Side-chain replacements in a minibinder against a protein adenylyltransferase

The target was a protein adenylyltransferase from Methanocorpusculaceae.

Target sequence: MSIRQTVLETLEHEYPYLQERFGLVQLRLFGSVSRGEDSEESDIDLLYIFKPEYETYQNLFALHEYLTELFGRKVDLVSEEWSGERFLSVVLQDAVTCSAGGMA

Starting binder sequence: RREEREEREFRFFQDLFDSARKRWRRMRRLGVGDEEDREYFLKRLRFLLKELRKFMKDSGRRSRKAEKLEERIEELIVEVQ

Predicted starting complex, target first:
């Protein structure tokens, strides 16, 4: 059974904290989990954008540790700002943006 | 402990590399990979390589595993170019 709904609900609940602590401008779920095609071995694929002052290796490491602990499985963090337009156009077709109303 | 933190940090580098390999495979499968896409991806790989080298220098760690990871990143950069 896919973990898609659980991941989305968790991200929605956590997103205000993630924004404040890690300086996230945007966080989106993509990949097999976003499509409901995940297996037990699937990573949780996330696209991120940080506020400029939070764009550091240390912040990325901290975010990665937090999310890995939160989900209990491997998290694959991909920079949206360091991605090409064609790559983004394809993966964003199935991506789900963390929004919870208050996030938009 | 410092040793445990360094181990977690090294695993993070391994995860970043695995992510990069996965992304490269995805780009190839999707038929995306024009010059702009590759340029952004190369910038990401070079960032990873720079940070790994800094980690190795700062930690005093030149383990076989770290050197192997460095080589794998360099090889992927060549492949993408």
């Amino acid at each position: 059974m896919s973990i898609r709904q659980t991941v989305l609900e968790t991200l929605e609940h956590e997103y205000p904290y993630l924004q404040e602590r890690f300086g996230l401008v945007q966080l989106r779920l993509f990949g097999s989990v976003s499509r409901g095609e995940d297996s037990e071995e699937s990573d949780i694929d996330l696209l991120y954008i940080f506020k400029p002052e939070y764009e550091t290796y240390q912040n990325l490491f901290a975010l990665h540790e937090y999310l890995t602990e939160l989900f209990g499985r491997k998290v694959d963090l991909v920079s949206e700002e360091w991605s090409g337009e064609r790559f983004l156009s394809v993966v964003l077709q199935d991506a789900v943006t963390c929004s919870a109303g208050g996030m938009a | 402990r410092r040793e445990e933190r360094e181990e977690r940090e090294f695993r993070f580098f391994q995860d970043l590399f695995d992510s990069a390999r996965k992304r490269w495979r995805r780009m190839r499968r999707l038929g995306v990979g024009d010059e702009e896409d590759r340029e952004y991806f190369l910038k990401r790989l070079r960032f990873l390589l720079k940070e790994l080298r800094k980690f190795m220098k700062d930690s005093g760690r030149r383990s076989r595993k770290a050197e192997k990871l460095e080589e794998r990143i360099e090889e992927l950069i060549v492949e993408v170019q």

All structures and binding effects described here came from computation rather than measurement.

In the first trial, D37Y was predicted to diminish binding. Asp37, in the binder's second helix, had rested against target Gly84 and hydrogen-bonded to the backbone of Phe87. Tyrosine only packed against Phe87, and binder Arg26 lost its contacts with target Asp45 and Phe87. A bulky ring probably suited this stretch of backbone less well than a carboxylate. The starting design remained the template.

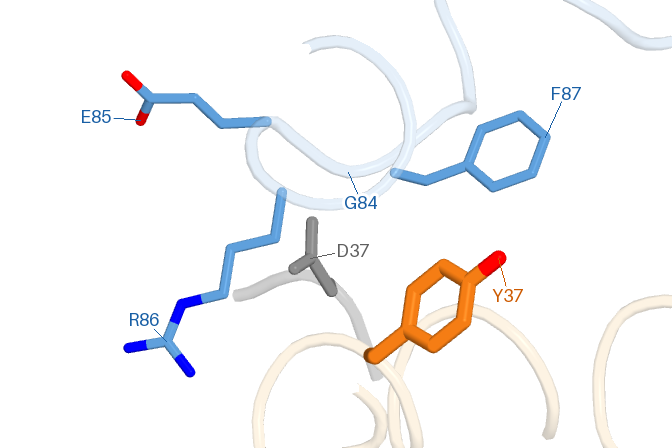
D37Y beside target Gly84, Glu85, Arg86 and Phe87, with the old side chain gray, the new one orange and target residues blue. Here and below, any dashes link polar atoms that lie close in one sampled model; some don't hold up in repeat predictions, and the text doesn't count them.

R8Y, in the first helix, was predicted to diminish binding. Arginine had formed a salt bridge with target Glu65. Tyrosine lay against Glu65 and Phe61, but this packing apparently did not make up for the lost charge pair.

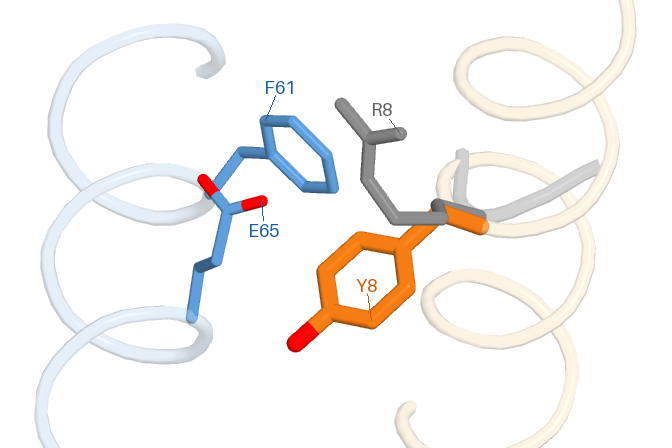
R8Y with target Phe61 and Glu65.

The replacement F12L was predicted to diminish binding sharply. Phe12, in the first helix, had nestled among target Tyr57, Leu60, Phe61 and His64. With leucine, the binder could not be placed reliably, suggesting that this largely aromatic patch needed a broad, flat side chain.

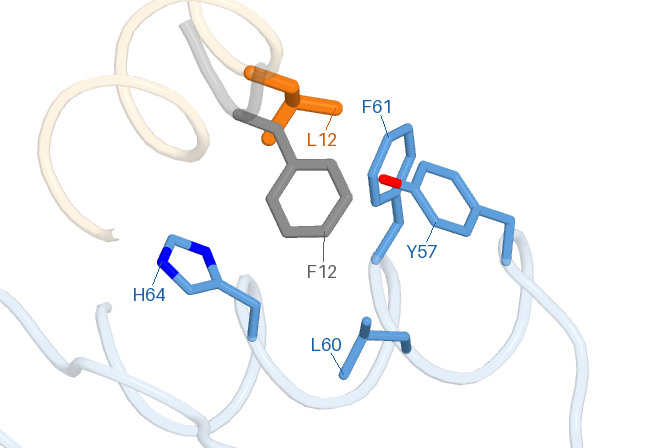
F12L with target Tyr57, Leu60, Phe61 and His64.

E9D was predicted to diminish binding. Glu9, in the first helix, had hydrogen-bonded to target Tyr57 and packed against both Tyr57 and Phe61. Aspartate, with the same charge but one methylene fewer, only grazed them, so reach seemed to matter.

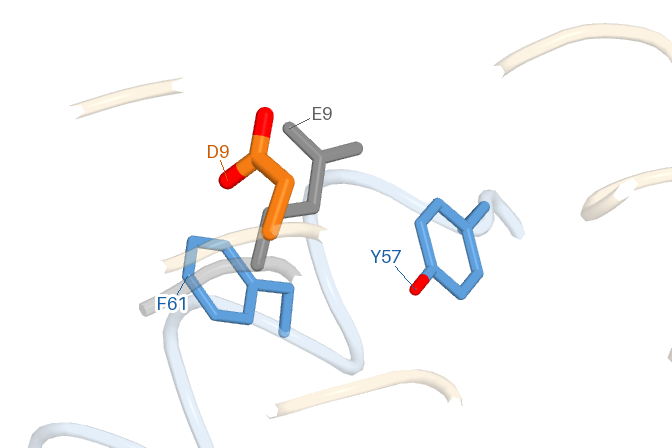
E9D with target Tyr57 and Phe61.

F13L was predicted to boost binding and became the template. Both phenylalanine and leucine packed against target Tyr57 from the first helix, so the contacts did not explain the gain. The smaller, more flexible side chain may simply have fitted better.

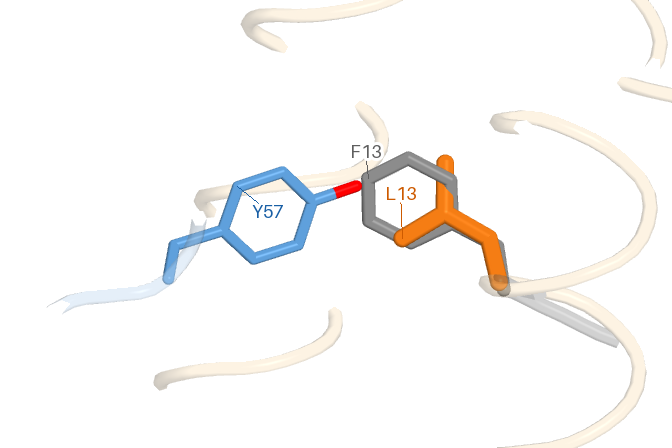
F13L with target Tyr57.

On this template, E9F was predicted to diminish binding. Phenylalanine packed against target Tyr57, Gln58 and Phe61 but gave up the glutamate's hydrogen bond to Tyr57. The binder shifted, bringing its Leu16 and Leu48 onto Tyr57 while its Phe12 lost that contact and its Asp15 stopped packing against target His64 and Lys74. Together with E9D, this suggested that position 9 needed a slender polar side chain of sufficient length.

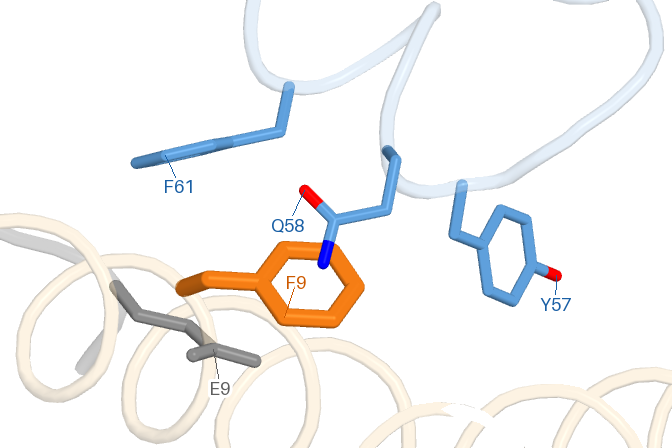
E9F with target Tyr57, Gln58 and Phe61.

L30V was predicted to diminish binding. Leu30, at the end of the first helix, had made a hydrophobic contact with target Val90, whereas valine, probably too short, found no lasting partner. Binder Arg26 also lost a salt bridge to target Asp45, and binder Arg44 a hydrogen bond to target Tyr48.

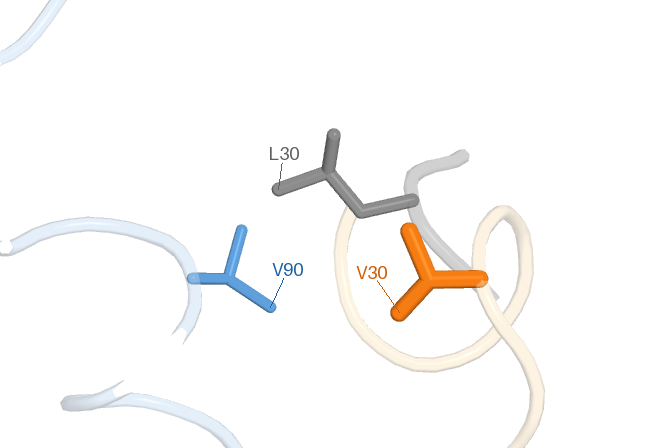
L30V with target Val90.

D34Y was predicted to leave binding essentially unchanged and was not kept. Aspartate and tyrosine both lay against target Arg86 from the loop between the binder's helices. Binder Arg26 and Arg44 lost the same links as with L30V, which suggested that those links mattered little and that the missing Val90 contact had caused the earlier decline.

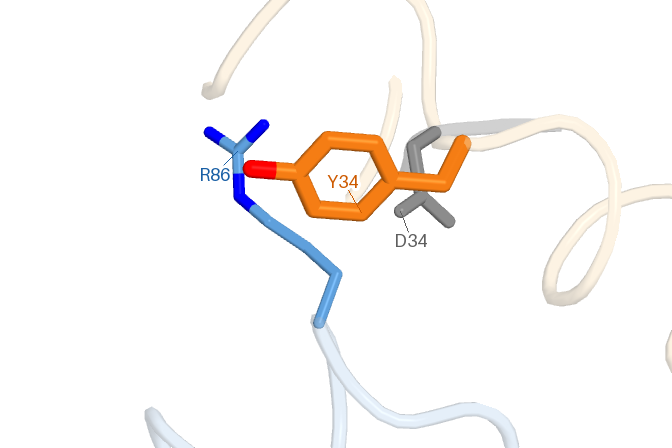
D34Y with target Arg86.

For D37E, predicted binding stayed about the same. In this template, Asp37 only packed against target Gly84. The longer glutamate also met Phe87 and hydrogen-bonded to the target backbone from Gly84 through Phe87. These additions brought no evident benefit, and aspartate was retained.

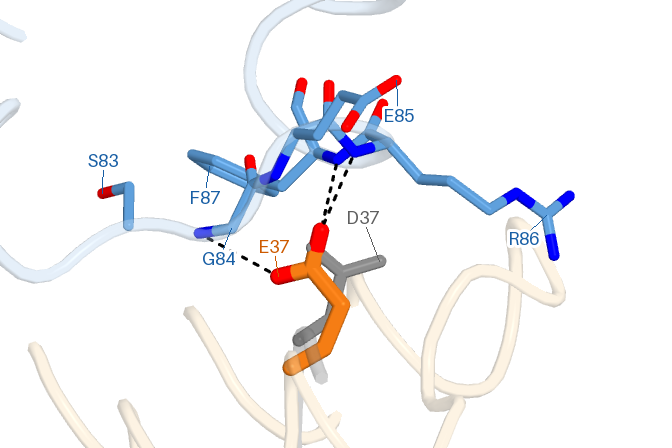
D37E with target Ser83, Gly84, Glu85, Arg86 and Phe87.

F12Q was predicted to diminish binding greatly. The phenylalanine had covered target Tyr57, Leu60, Phe61 and His64, and with polar glutamine no trustworthy arrangement of the complex emerged. As leucine had fared similarly, the aromatic ring itself appeared important.

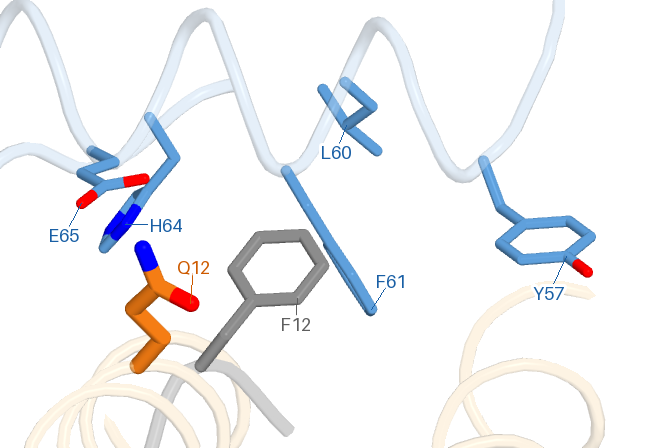
F12Q with target Tyr57, Leu60, Phe61, His64 and Glu65.

Y40K, in the second helix, was predicted to boost binding and was carried forward. Tyrosine had packed against target Trp82 and Ser83. Lysine preserved that packing and added a hydrogen bond to the Ser83 backbone, although binder Arg26 lost its salt bridge with target Asp45. A flexible chain with a charged tip may have suited this target loop better than a rigid ring.

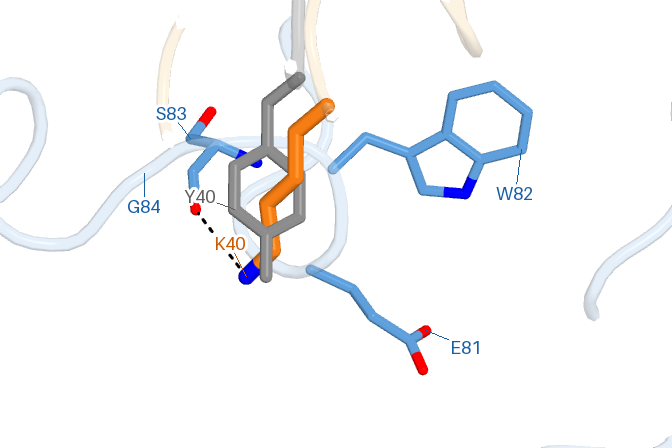
Y40K with target Glu81, Trp82, Ser83 and Gly84.

On the F13L/Y40K template, K22A was predicted to diminish binding markedly. Lys22, in the first helix, had formed salt bridges with target Asp43, Asp45 and Asp76, while alanine made no persistent contact. Binder Arg23 gave up its hydrogen bond to the target Trp82 backbone and paired with Asp76, and binder Asp18 lost its salt bridge with target Lys74. The acidic cluster apparently needed the lysine's positive charge.

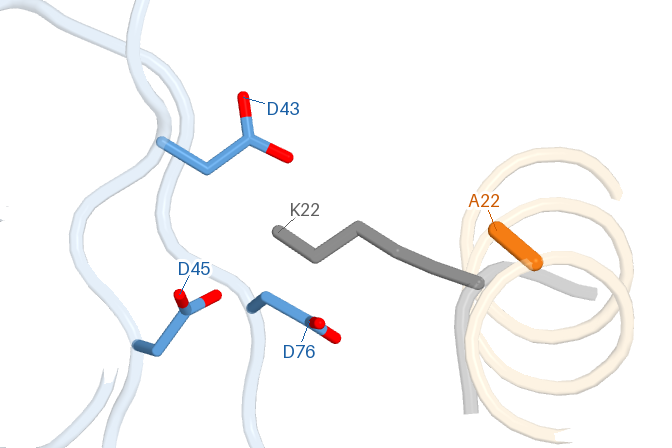
K22A with target Asp43, Asp45 and Asp76.

E51H was predicted to boost binding, making F13L/Y40K/E51H the template. Glutamate and histidine both packed against target Tyr57 from the second helix, so the contacts left the cause open. A mostly neutral ring may have been a better neighbor for the tyrosine than a carboxylate.

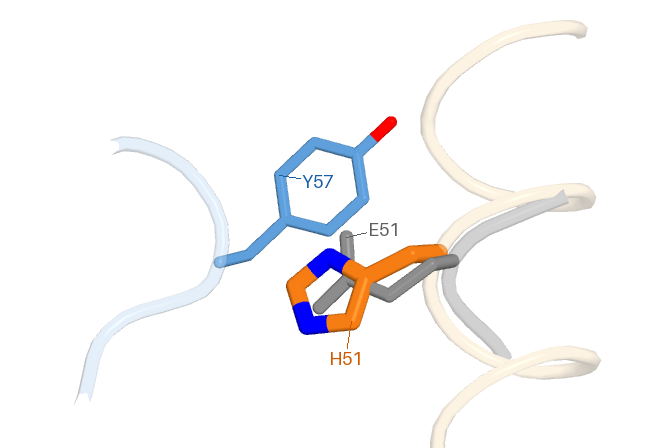
E51H with target Tyr57.

Repeated on this template, K22A was again predicted to diminish binding, though less severely. The salt bridges to target Asp43, Asp45 and Asp76 disappeared once more, and a new contact between binder Phe47 and target Trp82 evidently did not compensate.

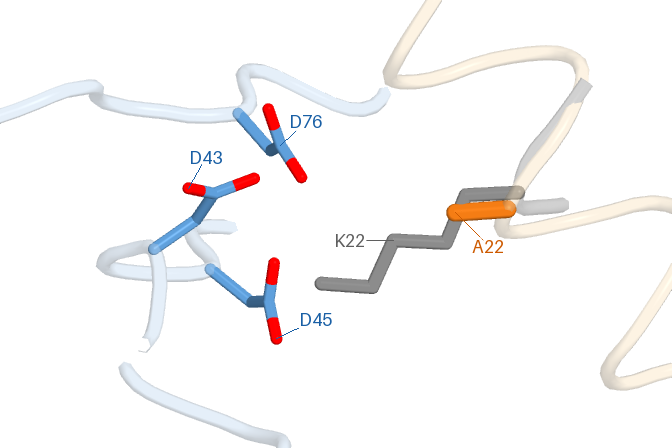
K22A with target Asp43, Asp45 and Asp76.

A repeat of D37E was predicted to have little effect on binding and was not adopted. Here Asp37 hydrogen-bonded to the backbone of target Gly84 and Glu85, whereas glutamate kept only the packing against Gly84. The backbone bonds had thus been gained in one trial and lost in another without a clear effect, so they were probably not decisive.

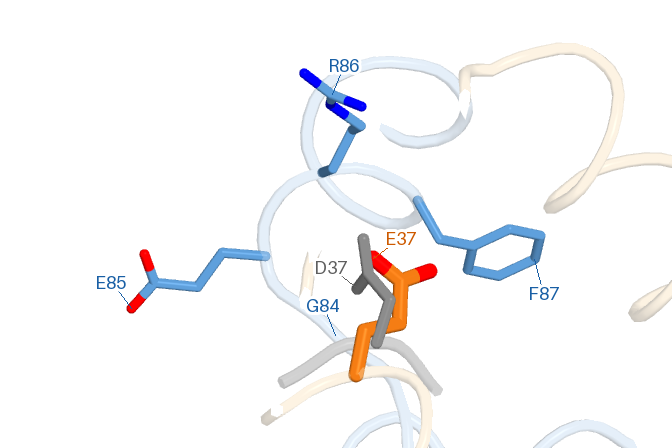
D37E with target Gly84, Glu85, Arg86 and Phe87.

R26M was predicted neither to boost nor to diminish binding appreciably, and the template stood. Arg26, in the first helix, had packed against target Phe87 near the like charge of target Arg35. Methionine removed that charge, kept Phe87 and reached Val91, but binder Glu36 and Asp37 lost contacts with target Gly84. Gains and losses may have offset each other.

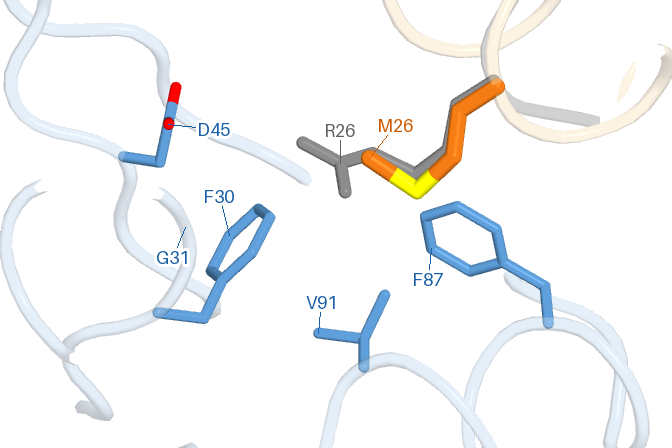
R26M with target Phe30, Gly31, Asp45, Phe87 and Val91.

The best design overall was F13L/Y40K/E51H, which was predicted to bind far better than the starting design, with a confidently modelled interface.

Final binder sequence: RREEREEREFRFLQDLFDSARKRWRRMRRLGVGDEEDREKFLKRLRFLLKHLRKFMKDSGRRSRKAEKLEERIEELIVEVQ

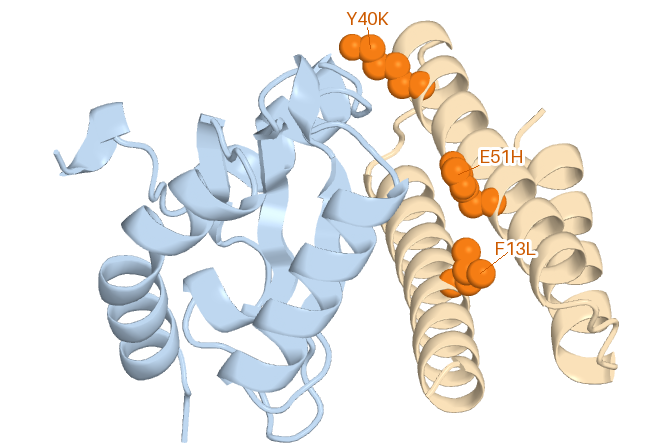
The final complex, with the target pale blue, the binder pale orange and the side chains that differ from the start as orange spheres.

The predictions favored two anchors in the binder's first helix: an aromatic ring at position 12 against target Tyr57, Leu60, Phe61 and His64, and a long, positively charged side chain at position 22 against target Asp43, Asp45 and Asp76. In support, they favored binder Arg8 for pairing with target Glu65, binder Glu9 for hydrogen bonding to target Tyr57, and binder Leu30 for reaching target Val90. Around target Tyr57, leucine was preferred to phenylalanine at binder position 13, and histidine to glutamate at 51. Beside target Trp82 and Ser83, lysine was preferred to tyrosine at 40. Binder position 37 accepted either acidic residue, while 26 tolerated methionine and 34 tyrosine. The predictions argued against removing either anchor, shortening the side chains at 9 or 30, and placing large aromatic rings at 8, 9 or 37.